# Side chains at a nanobody–thioredoxin interface

The target was thioredoxin from Bacillales: MVKELRANEFDTLVKAEEKPVVLKFTADWCPGCKQLAPIVESVAEELEEEIAFYHVDVDEELEFAQQYQVMSIPTLILFKNGEEADRVTAPEASEEVVRDFSSQ

The starting binder was this nanobody: EVQLVESGGGVVQPGGSLRLSCAASGFTVSDYNMKWYRQAAGIERELIAAIRLNAPPDYVDSVKGRFTISRDNSENTMYLQMNSLRAEDTGLYYCATSELDPRGYLRRYWGQGTLVTVSS

Backbone model:
């Protein structure tokens, strides 16, 4: 299961992490987020030894989402060595798209 | 257009009760997470209760056991039942929800607030 990340855990779970980290910004009322969720779960399980995955609930962490200029959901942000490497908003809900985004 | 209108505030003695209402338009209350916030003088708004789609309601420790959040889908209204009120519960109470606007951008919507004063 992709675990929730709270804003106060970012330094520990993302900045201090040696593996790439993918954050999924999401909310449970968001239809596109609901479609993407099982895809990200499947990819996260496939890549669990190589890439860390978390989701960020924008209802709980709106200021954190705003800090990263997340304007819409779902949004995936890839971090490498604690720095943003790439992002995508409303990606196609397919394992190929999410895997390719996450593994770059 | 999403609109939220709070009502039910007033002056009450310590130990008393009030029920706040948050009437919603432009969306269905049962489809979204909704929250109550309060703001005491000189302090930033604080989240005090949340009613969620796929989880039990949540409360900050200072109101647990005294406040109950609920919603009535037939009236499209969220409520906050406040019992055993204390002086520190005095403040302006807001309801809020988040949604994508028509352009697809994430936005937080607020009511204008309703004032609760707990004084002897």
């Amino acid at each position: 299961m992709v675990k929730e990340l709270r804003a106060n855990e970012f330094d520990t779970l993302v900045k201090a992490e040696e593996k790439p980290v993918v954050l999924k910004f999401t909310a449970d009322w968001c239809p596109g987020c609901k479609q993407l969720a099982p895809i990200v779960e499947s990819v996260a399980e496939e890549l669990e030894e190589e890439i860390a995955f978390y989701h960020v609930d924008v209802d709980e962490e709106l200021e954190f989402a705003q800090q990263y200029q997340v304007m819409s959901i779902p949004t995936l942000i890839l971090f490498k060595n604690g720095e943003e490497a790439d992002r995508v908003t409303a990606p196609e809900a397919s394992e190929e798209v999410v895997r390719d985004f996450s593994s770059q | 257009e999403v609109q939220l209108v709070e009502s039910g505030g007033g002056v009450v003695q310590p130990g008393g009760s009030l029920r706040l209402s948050c009437a919603a338009s432009g969306f269905t209350v049962s489809d979204y997470n909704m929250k109550w916030y309060r703001q005491a003088a000189g302090i930033e708004r604080e989240l005090i209760a949340a009613i969620r789609l796929n989880a039990p309601p949540d409360y900050v420790d200072s109101v647990k056991g005294r406040f109950t959040i609920s919603r009535d889908n037939s009236e499209n209204t969220m409520y906050l039942q406040m019992n055993s009120l204390r002086a520190e519960d005095t403040g302006l109470y807001y309801c809020a929800t988040s949604e994508l606007d028509p352009r697809g951008y994430l936005r937080r919507y607020w009511g204008q607030g309703t004032l609760v004063t707990v004084s002897s």

All structures and mutation effects described here were computed predictions, not measurements.

## Positions in CDR3 and CDR1

Applied to the starting binder, S98V/G104R in CDR3 (numbered sequentially along the chain) was predicted to benefit binding. Binder Ser98 had hydrogen-bonded to target Asp59, whereas Val98 rested against target Asp59 and Leu62. Position 104 kept its backbone hydrogen bond to target Ser72. Nearby, binder Leu106 gained packing against target Met71 and Ile73, and binder Arg108 traded a hydrogen bond to the target's Asp59 backbone for a salt bridge with its Glu63. Neither mutation could be credited alone, and both entered the parent sequence, the best design so far.

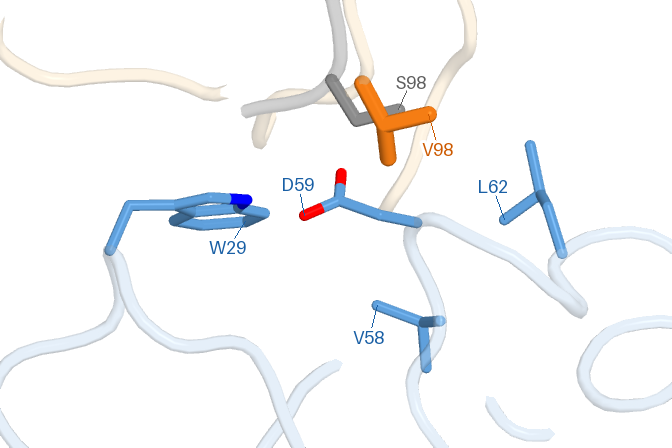
S98V is shown with the old side chain in gray, the new one in orange, and target Trp29, Val58, Asp59 and Leu62 in blue. Here and below, any dashes link polar atoms that lie close in one sampled model; the text counts only contacts that most of the models share.

With R104S/R108E, the binder was predicted to hold the target far more loosely. In the parent sequence, Arg104 bonded through its backbone to target Ser72, and Arg108 lay against target Leu62 while pairing with Glu63. The variant could not be placed reliably on the target. Repulsion between the new glutamate and target Glu63 was a plausible cause, although the mutations were not separated.

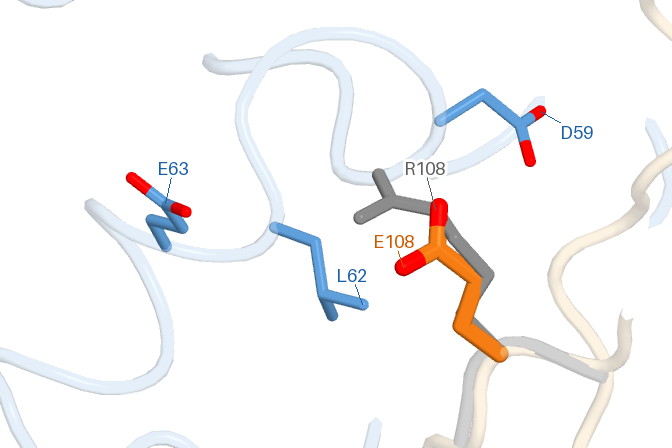
R108E is shown with target Asp59, Leu62 and Glu63.

The predicted effect of Y32R, in CDR1, was stronger binding. Binder Tyr32 had packed against target Trp29, and arginine did the same. Either an aromatic ring or a flat guanidinium group can lie against tryptophan, so the contacts did not explain the gain. Arg32 joined the parent sequence.

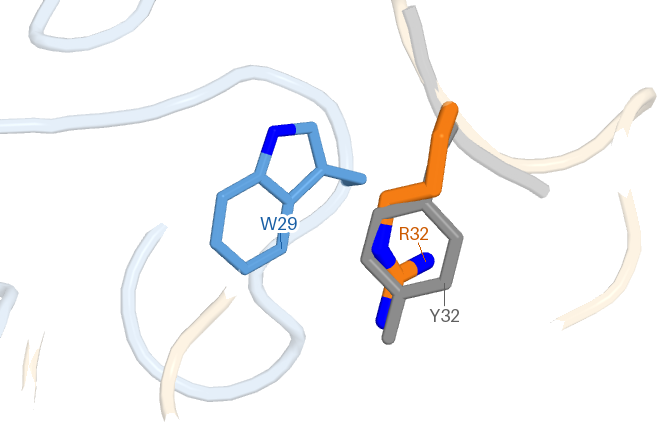
Y32R is shown beside target Trp29.

Against the target, the CDR3 variant L106F was predicted to perform far worse than the parent sequence. Binder Leu106 had nestled among target Val58, Leu62 and Ile73, with a main-chain hydrogen bond to the backbone of target Met71. No dependable bound arrangement emerged with phenylalanine. Its larger, rigid ring may have fitted poorly where leucine sat, despite also being hydrophobic.

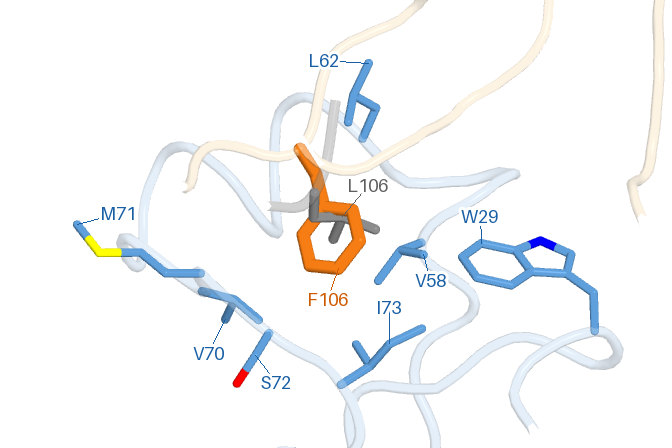
L106F is shown among target residues including Val58, Leu62, Met71 and Ile73.

Y105R, at the neighbouring position, was predicted to be neutral for binding. Binder Tyr105 leaned on target Met71, and arginine preserved that contact. Arginine's long aliphatic stem can supply nonpolar surface, which may be why the ring was dispensable. The parent sequence kept tyrosine.

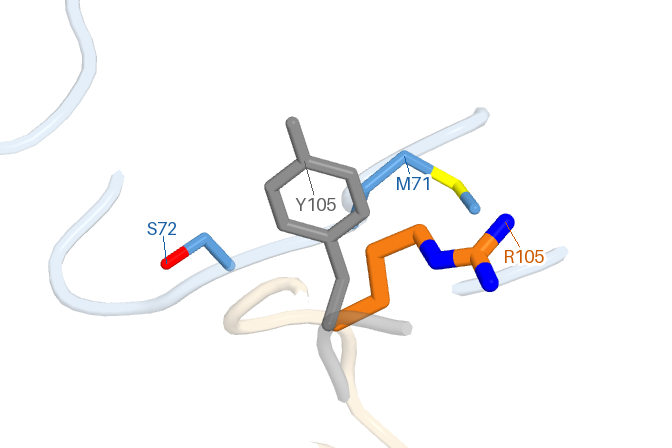
Y105R is shown with target Met71 and Ser72.

## Positions in CDR2 and CDR3

Once R52K/E99M was introduced, the binder was expected to bind more tightly. Arg52 in CDR2 had formed a salt bridge with target Glu60, which Lys52 only grazed. In CDR3, Glu99 and its replacement methionine each made marginal contact with target Trp29. These contacts offered no explanation for the improvement, and neither mutation was tested alone. Both were carried forward.

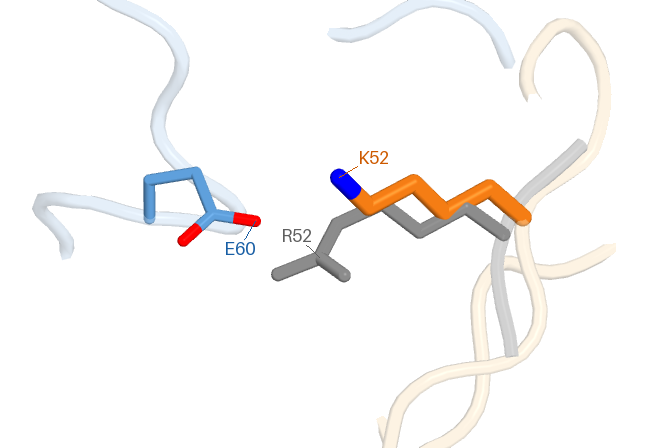
R52K is shown beside target Glu60.

The computed effect of L106F/R108M was much weaker binding. Binder Phe106 touched target Trp29, Met71, Ser72 and Ile73 but lost leucine's packing against Val58 and Leu62, and its backbone bonded to target Gln66 instead of Met71. Binder Met108 still reached target Leu62 but had no charge to pair with Glu63. The hydrogen bonds from binder Asn54 to target Asp28 and from binder Arg104 to target Ser72 also disappeared, as did the contact of binder Leu100 with target Trp29, suggesting a wider shift in fit.

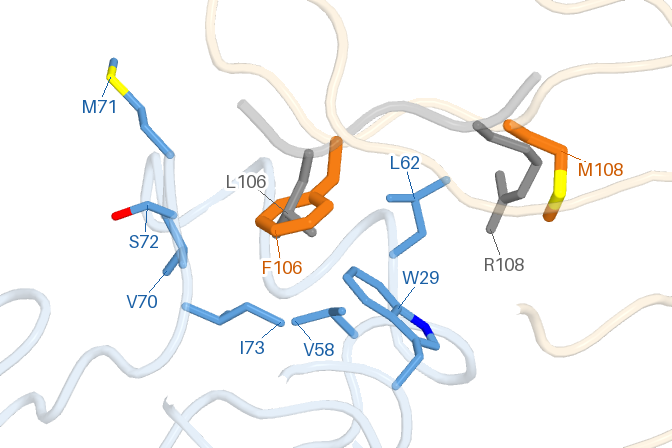
L106F/R108M is shown with target residues including Trp29, Val58, Leu62 and Met71.

In the predictions, R104K performed on par with the parent sequence. Lysine kept both the positive charge and the backbone hydrogen bond to target Ser72. A contact made through the main chain probably asked little of the side chain's tip. Arg104 stayed.

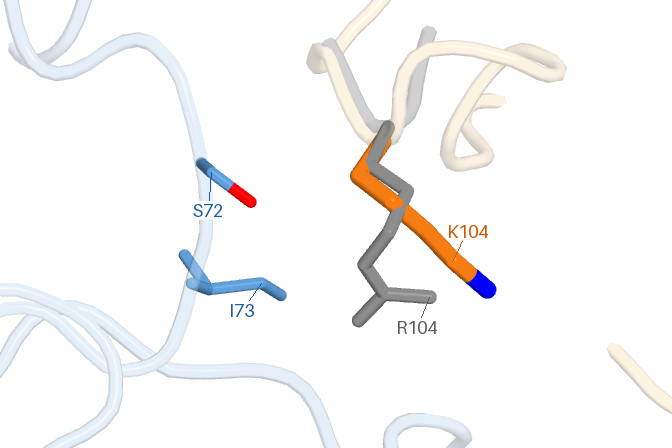
R104K is shown with target Ser72 and Ile73.

Applied to CDR2, L53N was predicted to be detrimental to binding. Binder Leu53 had packed against target Asp28 and Trp29, whereas asparagine found no consistent partner. The adjacent binder Asn54 also lost its hydrogen bond to target Asp28. Leucine's nonpolar surface may have both suited the tryptophan and steadied the loop, which a polar amide of similar size would do less well.

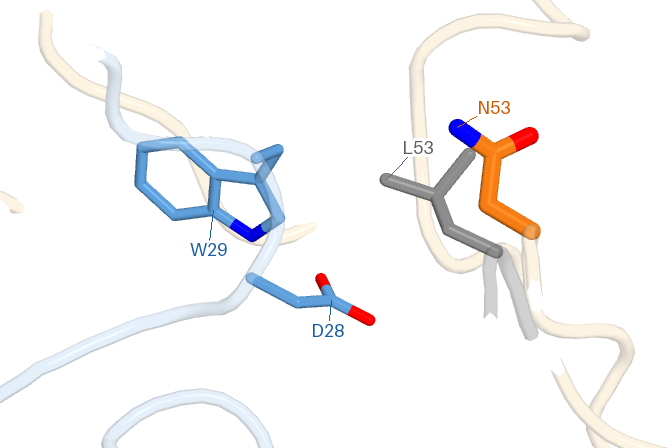
L53N is shown with target Asp28 and Trp29.

With L106V, the modelled binder held the target much more loosely. Valine retained the backbone pairing with target Met71 and touched target Ser72 and Ile73, but gave up leucine's packing against target Trp29, Val58, Leu62 and Met71. It was probably too short to span this hydrophobic patch. Together with the phenylalanine result, this suggested that shape mattered as well as hydrophobicity.

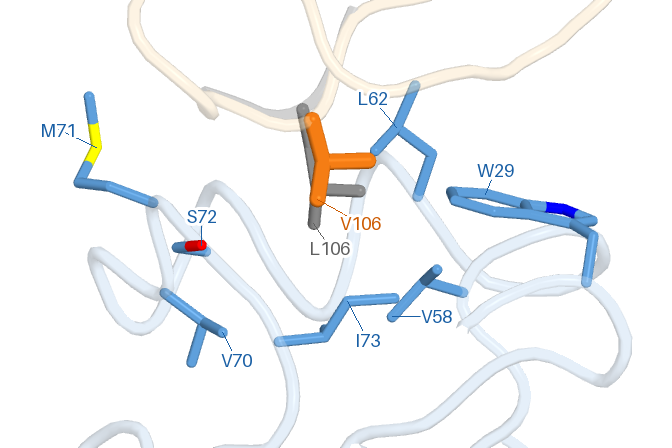
L106V is shown among target residues including Trp29, Val58, Leu62 and Ile73.

The expected effect of R108W was far weaker binding. Like binder Arg108, tryptophan lay against target Leu62, but it could not form the salt bridge with target Glu63. This single mutation pointed to the value of that charge pair, although the ring's bulk may also have contributed.

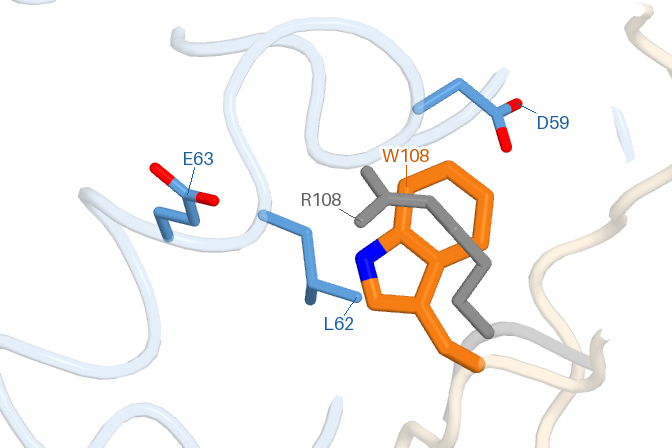
R108W is shown with target Asp59, Leu62 and Glu63.

## Around target Asp28 and Asp59

The CDR1 variant K35M was computed to perform worse than the parent sequence. Binder Lys35 had donated a hydrogen bond to the backbone of target Asp59, while methionine merely packed against that residue. Binder Arg108 picked up a bond to the same backbone, but binder Asp58 now sat close to the similarly charged target Glu60. Lysine may therefore have served both as a donor and as a counterweight to nearby negative charge.

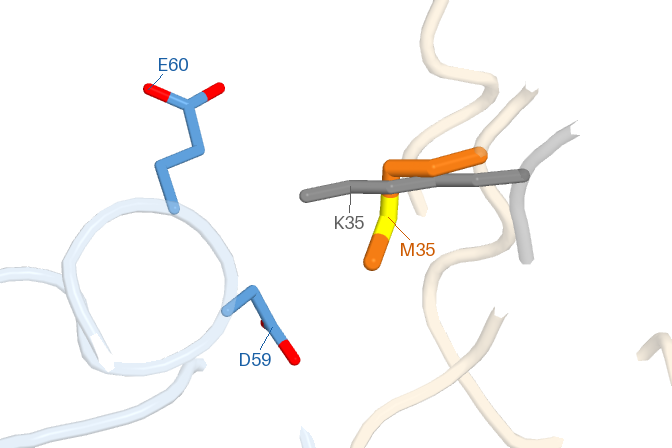
K35M is shown with target Asp59 and Glu60.

In the same loop, N33G was predicted to harm binding. Binder Asn33 had hydrogen-bonded to target Asp28 and Asp59 and packed against the latter. Glycine, with no side chain, only brushed target Trp29, and the bond from binder Asn54 to target Asp28 was lost too. The amide probably helped by bridging the target's acidic loops.

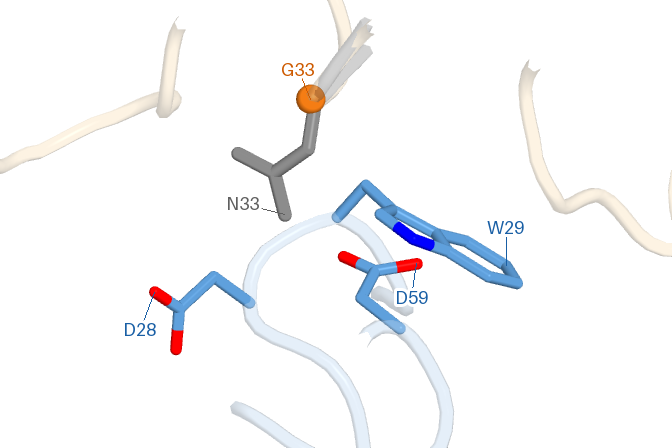
N33G is shown with target Asp28, Trp29 and Asp59.

With N33V in place, the binder was predicted to bind more loosely than the parent sequence. Valine preserved the packing against target Asp59, but its side chain could not hydrogen-bond to either aspartate. Read alongside glycine, it suggested that filling the space was insufficient without the polar group.

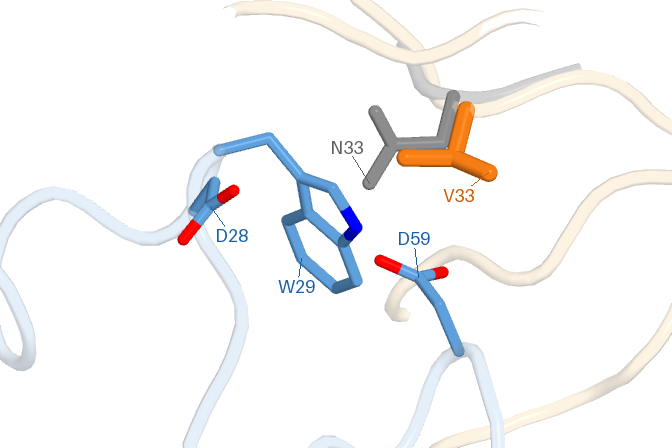
N33V is shown with target Asp28, Trp29 and Asp59.

N54S, in CDR2, was predicted to make binding neither stronger nor weaker. Binder Asn54 had hydrogen-bonded to target Asp28. Serine bonded to that aspartate through its hydroxyl and its backbone, and also packed against it. Either small polar residue apparently met the need, and the added contacts brought no clear gain. Asn54 was retained.

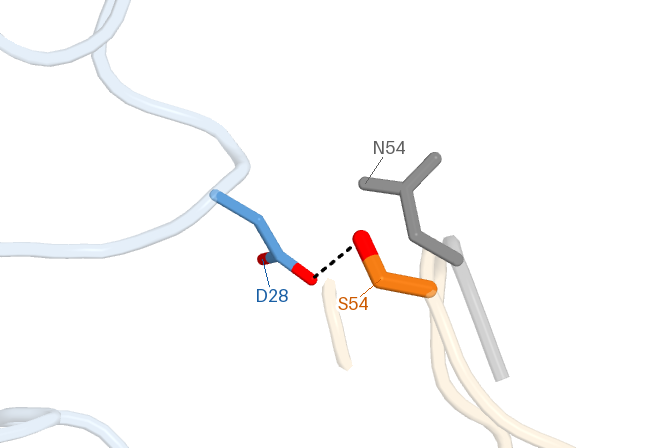
N54S is shown beside target Asp28.

## Around target Trp29

Against the target, L106F/R107V was predicted to fare far worse than the parent sequence. Binder position 107 hardly reached target Leu62 as either arginine or valine. Binder Phe106 spread over target Trp29, Val58 and Val70 through Ile73, but lost Leu62 and again bonded to target Gln66 in place of Met71. Binder Leu100 lost its contact with target Trp29, and binder Arg104 its bond to target Ser72. Given the result of L106F alone, the ring was the more probable cause.

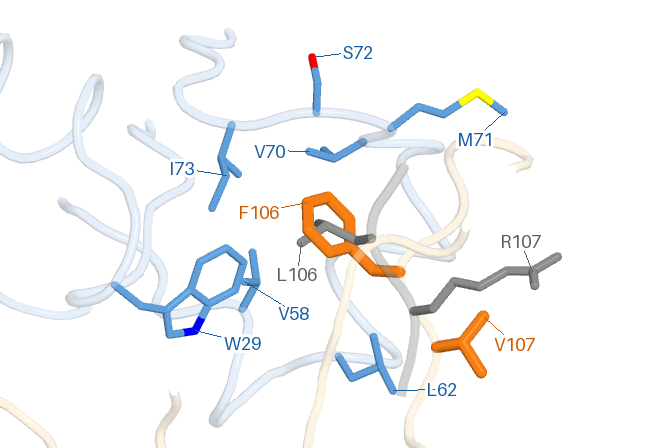
L106F/R107V is shown with target residues including Trp29, Leu62, Val70 and Met71.

Applied to the parent sequence, R32Y was predicted to benefit binding, and it was kept. Binder Arg32 and the restored tyrosine both rested on target Trp29. The opposite mutation had also been favored earlier, before R52K/E99M was added. That changed background or variability in the predictions could have been responsible, but the contacts did not settle the question.

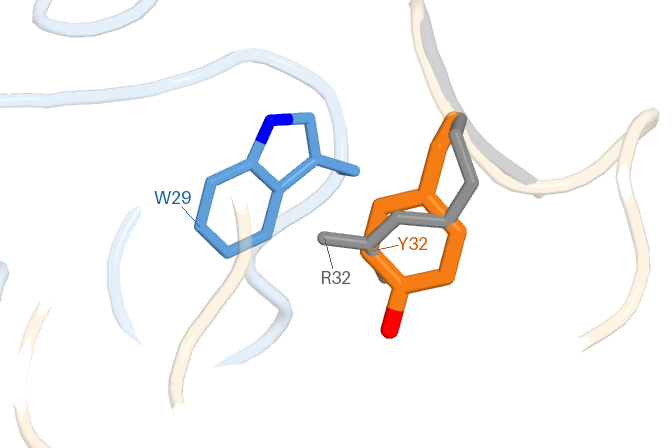
R32Y is shown beside target Trp29.

## The interface as a whole

The best design overall carried R52K/S98V/E99M/G104R relative to the start: EVQLVESGGGVVQPGGSLRLSCAASGFTVSDYNMKWYRQAAGIERELIAAIKLNAPPDYVDSVKGRFTISRDNSENTMYLQMNSLRAEDTGLYYCATVMLDPRRYLRRYWGQGTLVTVSS

It was predicted to bind far better than the starting nanobody, and its interface was modelled with confidence.

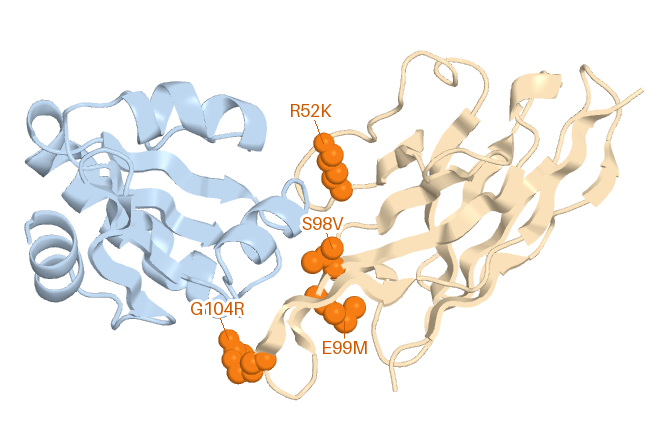
The final complex is shown with the target in pale blue, the binder in pale orange, and side chains that differ from the start as orange spheres.

The predictions most strongly favored leucine at binder position 106 and arginine at 108. Leucine fitted the hydrophobic patch of target Trp29, Val58, Leu62, Met71 and Ile73 while pairing with the Met71 backbone, and arginine lay across target Leu62 to reach Glu63. Around target Asp28 and Asp59, they favored hydrogen-bond donors on the binder: Asn33, Lys35, and asparagine or serine at 54. Binder Leu53 and Leu100 supplied nonpolar packing against target Trp29, although Leu100 was never varied.

Other binder positions allowed more latitude, with arginine or lysine accepted at 104, tyrosine or arginine at 105, and no consistent preference between tyrosine and arginine at 32. S98V/G104R and R52K/E99M were supported only as pairs. The predictions argued against phenylalanine or valine at 106, removing the positive charge at 108 or 35, stripping the amide from 33, and replacing Leu53 with polar asparagine.